# Nanobody variants against an EthD domain-containing protein

The target is an EthD domain-containing protein from Dothideomycetes.

Target sequence: MPVIYTVLYPKGSVFDADYYANKHMPMALDLLPESLLGYKVYSFPDDAPFAIQCDTEFVSDEAFAGWKDGEVGKKLLEDLKKFSTEAPVIMRRTQLASST

Starting nanobody, numbered sequentially along its chain: QVQLVESGGGLVQAGGSLRLSCAVSGRTFNIRAAGWFRQAPGKEREFVATISFTTDVTLYADSVKGRFTISRDTAKNMVFLQMNSLKIEDTALYYCAVQLRRRPGLLLRASGYDYWGQGTQVTVSS

A model of the two together, with the target as the first chain:
Amino acid sequence: MPVIYTVLYPKGSVFDADYYANKHMPMALDLLPESLLGYKVYSFPDDAPFAIQCDTEFVSDEAFAGWKDGEVGKKLLEDLKKFSTEAPVIMRRTQLASST
Amino acid sequence: QVQLVESGGGLVQAGGSLRLSCAVSGRTFNIRAAGWFRQAPGKEREFVATISFTTDVTLYADSVKGRFTISRDTAKNMVFLQMNSLKIEDTALYYCAVQLRRRPGLLLRASGYDYWGQGTQVTVSS
């Protein structure tokens, strides 16, 4: 069953949303061809506690855990410097309810 | 609506090098990735290398990392596979293929590729 990890970047970040949406996340998708199934990037109003949310869909929790310690994780961590001054908060989420 | 023609195969001694070329023609503006796959006698077609046309990210099978390099020439619509330090087990029919639409999870799978060339034979001798 695919799983969702929500990535949140704090409001205090100096954040390059165009780079993130058009360079970083497409690169992440290409670097993780068997583990990352897709993503959605959201921005927030200036008064929100976070600047950017990215929902990432992975094939499994193991697939999510497996990339962080390898070459892909190192590359994506190094790329962070190009779009954010702050590290994100990453949370696995479980849907509890839906009206649809 | 996309045609692929491979070239550059042949007979080479172990430790040698070959450069494969893939000429891509037709409606090429929608290509998202190009890859190389290979099939040895009695084996299933296996992934060798791929390059994303969106990001220029390159990916390789573990068996060829450090020895093979995929590249492309956008102006000429060419995709290349530079094969160095060739081994006997690299002997196979090598296919070029393109993916027209991003299919998550399928960049390393033959099933994710829409158009294929006829292949070029690479034979590595001892």

Every structure and every effect on binding described here is a computed prediction, not a measurement.

## 1. Positions 59 and 105

Q: The starting design is the first parent, meaning the best design so far. Its CDR2 residue Leu59 rests on Pro33 in a target loop, and its CDR3 residue Gly105 makes a backbone hydrogen bond with that proline. What happens with phenylalanine in place of Leu59 and lysine in place of Gly105?

A: The predicted effect is strongly negative, and the variant has no reliable pose. Both mutations add bulk near Pro33, but this variant cannot separate their effects.

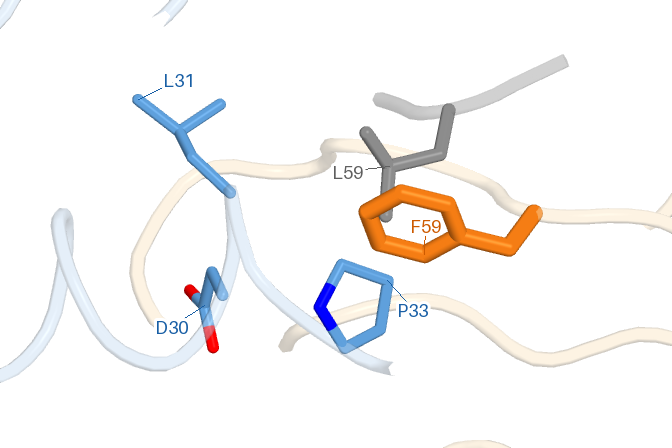
Phenylalanine in place of Leu59 near target Asp30, Leu31 and Pro33, with the old side chain gray, the new one orange and target residues blue. The close-ups each come from a single predicted structure, whose polar contacts are dashed; the text counts only contacts that most of the models share.

## 2. Position 102

Q: In CDR3, Arg102 lies against Leu29 of a target helix and forms a salt bridge with neighboring Asp30. How does leucine in place of Arg102 fare?

A: It is far inferior by the score, and its placement is uncertain. Leucine is hydrophobic enough to suit Leu29, so the loss probably reflects arginine's reach and polar tip.

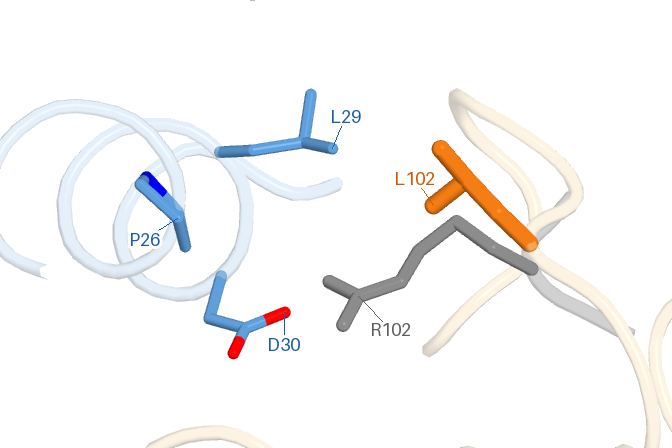
Leucine in place of Arg102, with target Pro26, Leu29 and Asp30.

## 3. Positions 52 and 104

Q: Ser52 in CDR2 touches and hydrogen-bonds to target Asp30, while Pro104 in CDR3 meets Leu37 on a target strand. What follows from asparagine in place of Ser52 and methionine in place of Pro104?

A: The pair has a large negative predicted effect and leaves no dependable binding geometry. Asparagine may misplace the hydrogen bond, or methionine may loosen the loop; either could be responsible.

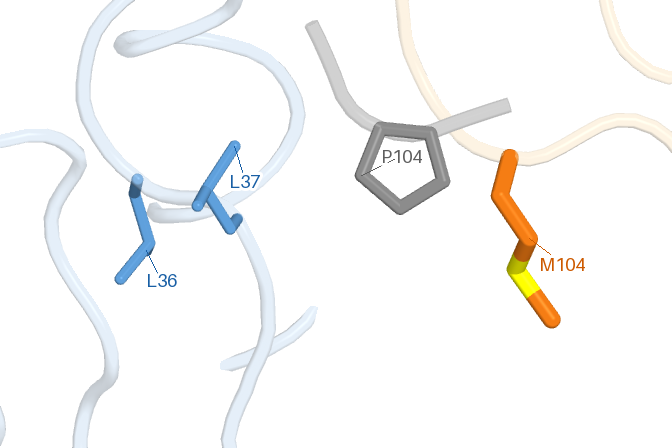
Methionine in place of Pro104, overlaid on the parent's pose near target Leu36 and Leu37.

## 4. Position 52

Q: Ser52 offers target Asp30 a small hydroxyl group. What does arginine in place of Ser52 do?

A: By the score, this variant is greatly inferior, with no trustworthy pose. A positive charge complements aspartate, but arginine is probably too long for a site where serine already reaches its partner.

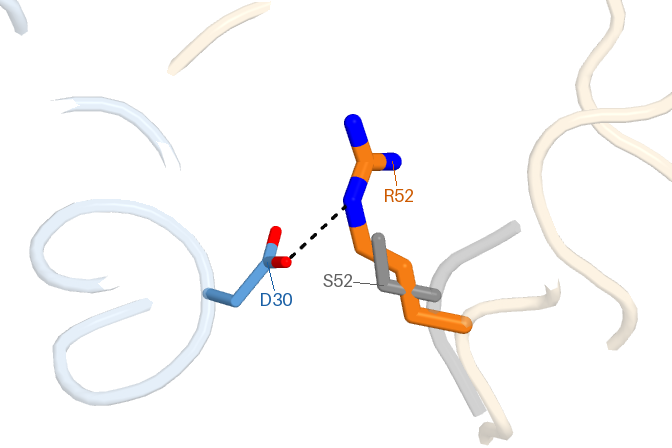
Arginine in place of Ser52, beside target Asp30.

## 5. Position 59

Q: Leu59 makes a nonpolar contact with target Pro33. What is the effect of phenylalanine in place of Leu59 on its own?

A: The predicted effect is again strongly negative, and the complex is poorly defined. This mutation suffices for a loss like that of variant 1, leaving the role of Lys105 open. Aromatic rings often stack well on proline, but this site seems to prefer leucine's size and shape.

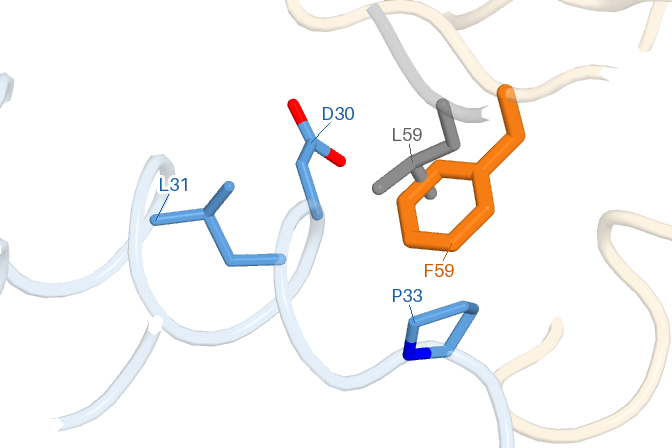
Phenylalanine in place of Leu59, with target Asp30, Leu31 and Pro33.

## 6. Position 109

Q: Arg109 in CDR3 forms a salt bridge with Glu34 in the target loop. How does glutamine in place of Arg109 compare?

A: The variant is inferior by the score and cannot be placed with confidence. Glutamine can donate hydrogen bonds but has no charge, which suggests that the attraction to Glu34 matters.

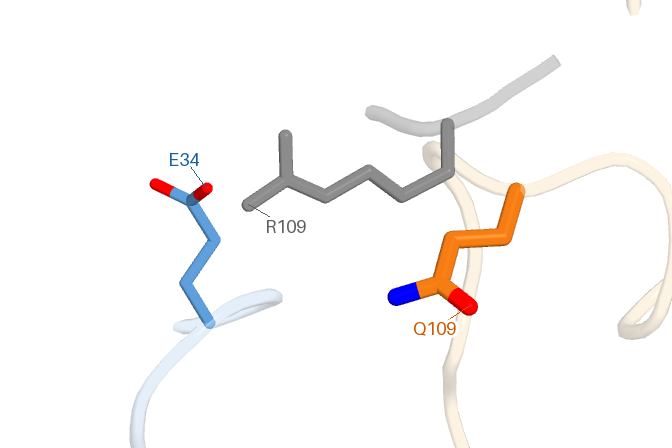
Glutamine in place of Arg109, with target Glu34.

## 7. Positions 52 and 104

Q: The parent meets target Asp30 with Ser52 and target Leu37 with Pro104. What about lysine in place of Ser52 together with arginine in place of Pro104?

A: A large negative effect is predicted, without a settled pose. Lysine may crowd position 52, as arginine appears to, while Arg104 removes a rigid nonpolar contact. Their shares of the loss are unknown.

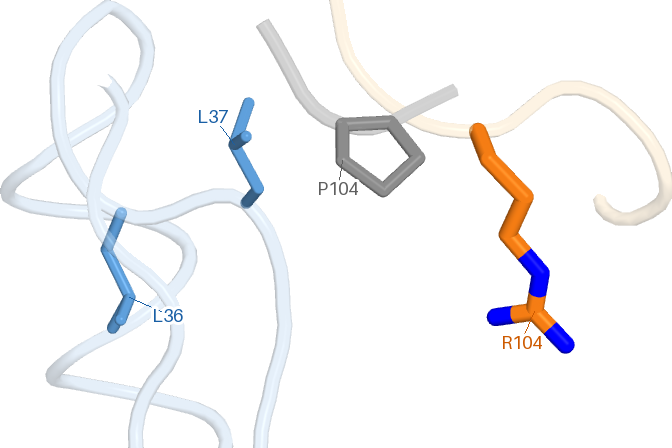
Arginine in place of Pro104, overlaid on the parent's pose near target Leu36 and Leu37.

## 8. Position 55

Q: Thr55 in CDR2 nestles against Pro26, Met27 and Asp30 of the target helix and hydrogen-bonds to Asp30. What results from methionine in place of Thr55?

A: The variant is far inferior by the score, and no convincing pose emerges. Methionine lacks the hydroxyl and needs more room, so it probably spoils both the hydrogen bond and the close fit.

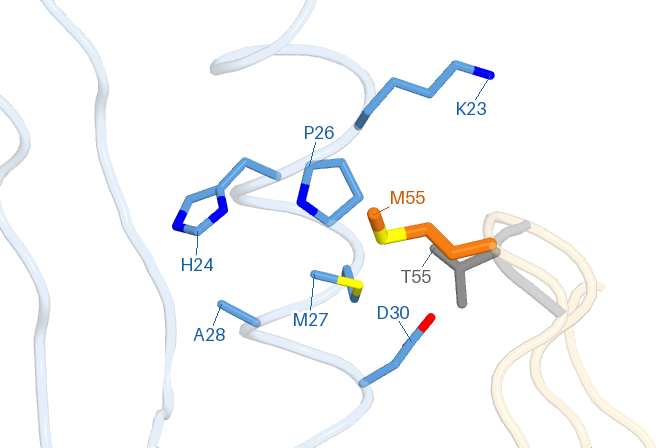
Methionine in place of Thr55, overlaid on the parent's pose with target Lys23, His24, Pro26, Met27, Ala28 and Asp30.

## 9. Position 109

Q: Arg109 pairs its charge with target Glu34. How does asparagine in place of Arg109 perform?

A: Its predicted effect is strongly negative, a larger loss than with glutamine, and the docking is again unreliable. Both amides remove the charge, and the shorter asparagine may also struggle to reach Glu34 at all.

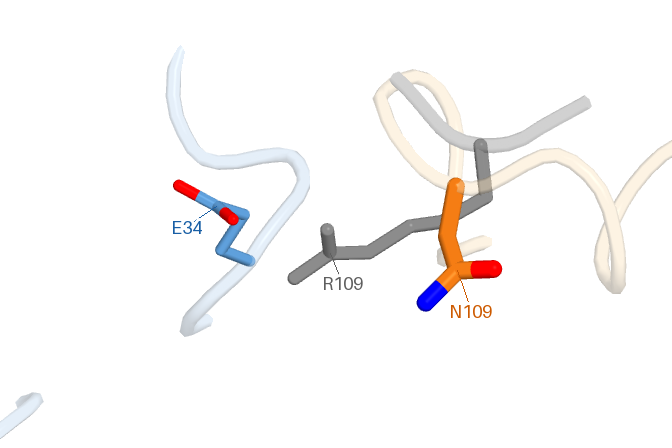
Asparagine in place of Arg109, with target Glu34.

## 10. Position 59

Q: Leu59 leans on the ring of target Pro33. What happens with proline in place of Leu59?

A: The result is inferior by the score, with an uncertain pose. Proline is shorter and restricts the backbone. Since the larger phenylalanine also loses ground, nonpolar character alone seems insufficient here.

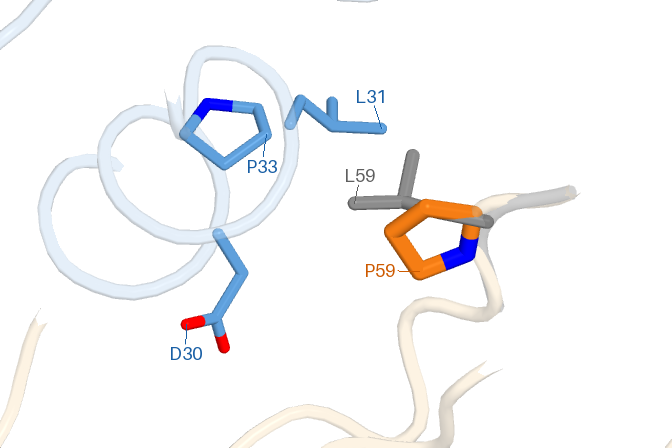
Proline in place of Leu59, overlaid on the parent's pose near target Asp30, Leu31 and Pro33.

## 11. Positions 105 and 108

Q: In CDR3, Gly105 bonds to the backbone of target Pro33, and Leu108 covers Pro33 and Glu34. What comes of lysine in place of Gly105 with phenylalanine in place of Leu108?

A: Together they have a strongly negative predicted effect, and the pose is unresolved. They may crowd the target loop, but neither is tested alone, so neither can be singled out.

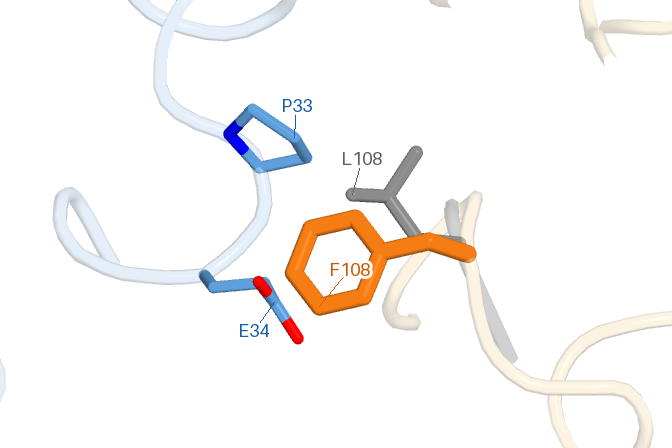
Phenylalanine in place of Leu108, overlaid on the parent's pose near target Pro33 and Glu34.

## 12. Position 104

Q: Pro104 touches target Leu37. What does threonine in place of Pro104 do by itself?

A: The predicted effect is negative, and the variant lacks a dependable pose. Threonine is similar in size but more polar and less constrained, so proline may help by shaping CDR3 as well as by meeting the leucine.

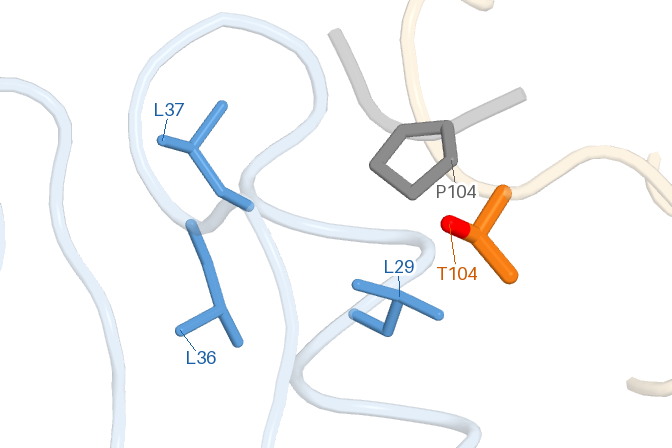
Threonine in place of Pro104, with target Leu29, Leu36 and Leu37.

## 13. Position 54

Q: Thr54 in CDR2 has no consistent contact with the target. How does arginine in place of Thr54 fare?

A: It is superior by the score and becomes the parent. Arg54 lies against Pro26 of the target helix. No salt bridge appears, so the likely benefit is a long side chain adding contact where threonine falls short.

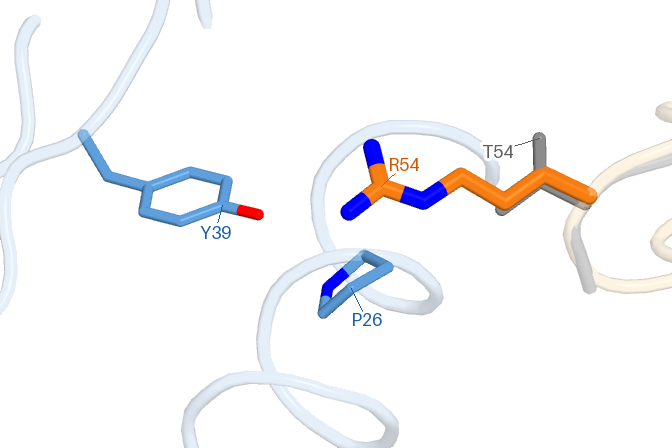
Arginine in place of Thr54, with target Pro26 and Tyr39.

## 14. Positions 102 and 108

Q: In the new parent, Arg102 touches target Leu29 and hydrogen-bonds to the backbone of Leu36 and Leu37, while Leu108 still covers target Pro33 and Glu34. What follows from aspartate in place of Arg102 and phenylalanine in place of Leu108?

A: This variant is far inferior by the score, with no reliable placement. Aspartate cannot donate those hydrogen bonds and brings negative charge near an acidic patch. That fits the earlier loss with Leu102, although Phe108 may also contribute.

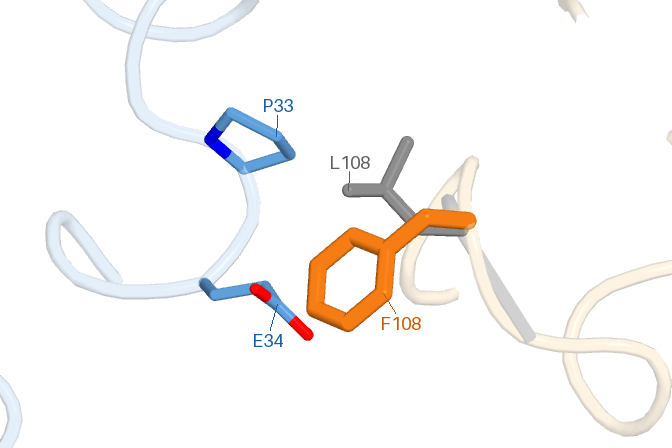
Phenylalanine in place of Leu108, overlaid on the parent's pose beside target Pro33 and Glu34.

## 15. Position 32

Q: Arg32 in CDR1 makes no lasting contact with the target. What is the effect of tyrosine in place of Arg32?

A: The predicted effect is strongly positive, and this variant, which keeps Arg54, becomes the parent. Tyr32 hydrogen-bonds to target Asp30. Its rigid ring probably holds the hydroxyl in position, supplying a steady partner that the flexible arginine does not, despite its complementary charge.

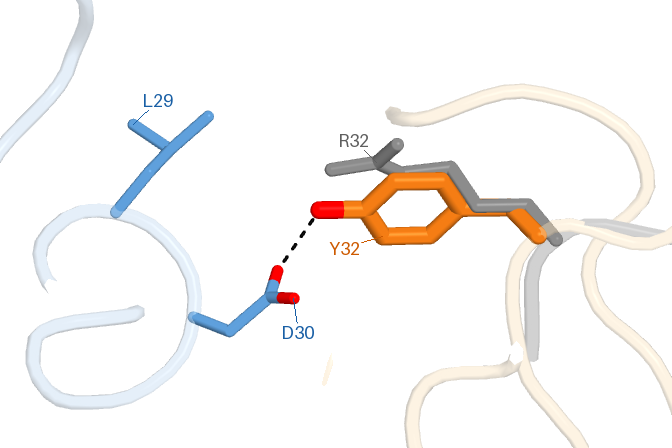
Tyrosine in place of Arg32, with target Leu29 and Asp30.

## 16. Positions 105 and 106

Q: In this parent, Gly105 only grazes target Pro33, and its neighbor Leu106 has no regular target contact. What happens with arginine in place of Gly105 and alanine in place of Leu106?

A: The pair is superior by the score and is carried forward. Arg105 makes the backbone hydrogen bond with target Pro33, lies along Glu34 and Leu37, and forms a salt bridge with Glu34. Ala106 stays out of contact. Elsewhere in the binder, Tyr32 now also presses against Asp30, while Leu108 loses its contact with Glu34.

The contacts point toward arginine, but its contribution is not isolated from alanine's. Position 105 can evidently accept a long side chain in this setting; the earlier lysine variants have different accompanying mutations and a different parent.

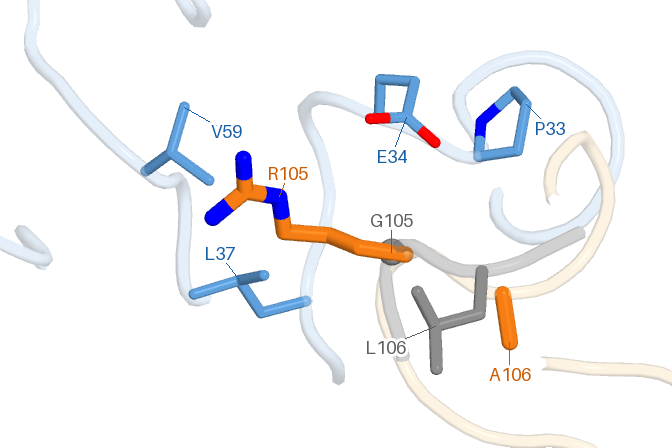
Arginine in place of Gly105 and alanine in place of Leu106, with target Pro33, Glu34, Leu37 and Val59.

## 17. Position 54

Q: Arg54 rests on target Pro26. How does isoleucine in place of Arg54 compare?

A: The predicted effect is strongly negative, so the parent stands. Ile54 loses Pro26 and merely brushes target Asp30. The binder's Tyr32 loses both its hydrogen bond and its packing with Asp30, and Arg102 leaves target Leu29. New contacts of Pro104 with Leu29 and Leu108 with Glu34 do not compensate. Like threonine, isoleucine is short and branched near the backbone, so arginine's reach may help steady the wider interface.

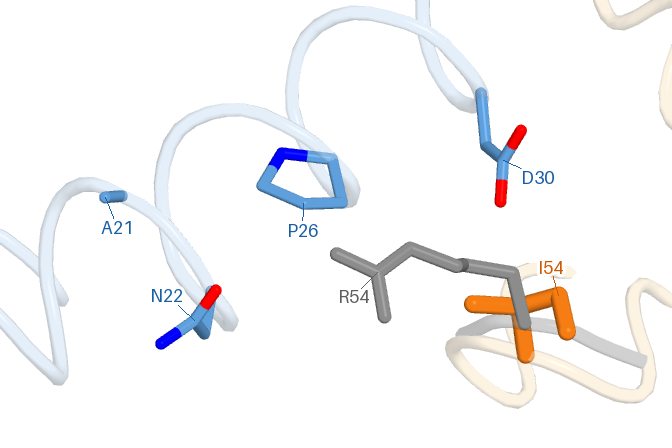
Isoleucine in place of Arg54, with target Ala21, Asn22, Pro26 and Asp30.

## The resulting design and what the target favors

Variant 16 is the best overall, carrying Tyr32, Arg54, Arg105 and Ala106. It is far superior to the start by the score, and its interface is predicted with confidence.

Final sequence: QVQLVESGGGLVQAGGSLRLSCAVSGRTFNIYAAGWFRQAPGKEREFVATISFRTDVTLYADSVKGRFTISRDTAKNMVFLQMNSLKIEDTALYYCAVQLRRRPRALLRASGYDYWGQGTQVTVSS

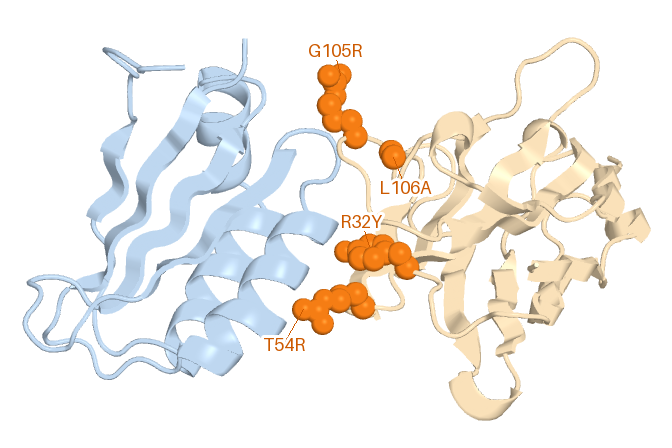
The final complex, with the target pale blue, the binder pale orange and side chains that differ from the start as orange spheres.

The predictions favor a binder that grips both the target helix around Asp30 and the following loop at Pro33 and Glu34. On the helix, Asp30 takes hydrogen bonds from three binder hydroxyls: Tyr32, Ser52 and Thr55. The binder's long Arg54 reaches Pro26, Arg102 meets Leu29, and Val57 lies against Met27, Asp30 and Leu31.

On the loop, the favored arrangement surrounds Pro33 with the binder's Leu59, Leu107 and Leu108, and pairs Glu34 with its Arg105 and Arg109. Val57 and Leu107 are never varied, so their preferences remain untested. Binder Pro104 is preferred to threonine in the starting design, although it has no steady contact in the final one.

The predictions argue against long side chains at binder positions 52 and 55, phenylalanine or proline at 59, isoleucine at 54, leucine at 102 and neutral amides at 109. Every gain comes from positions with little or no target contact in the parent, so the favored approach is to keep established contacts and build outward from their edges.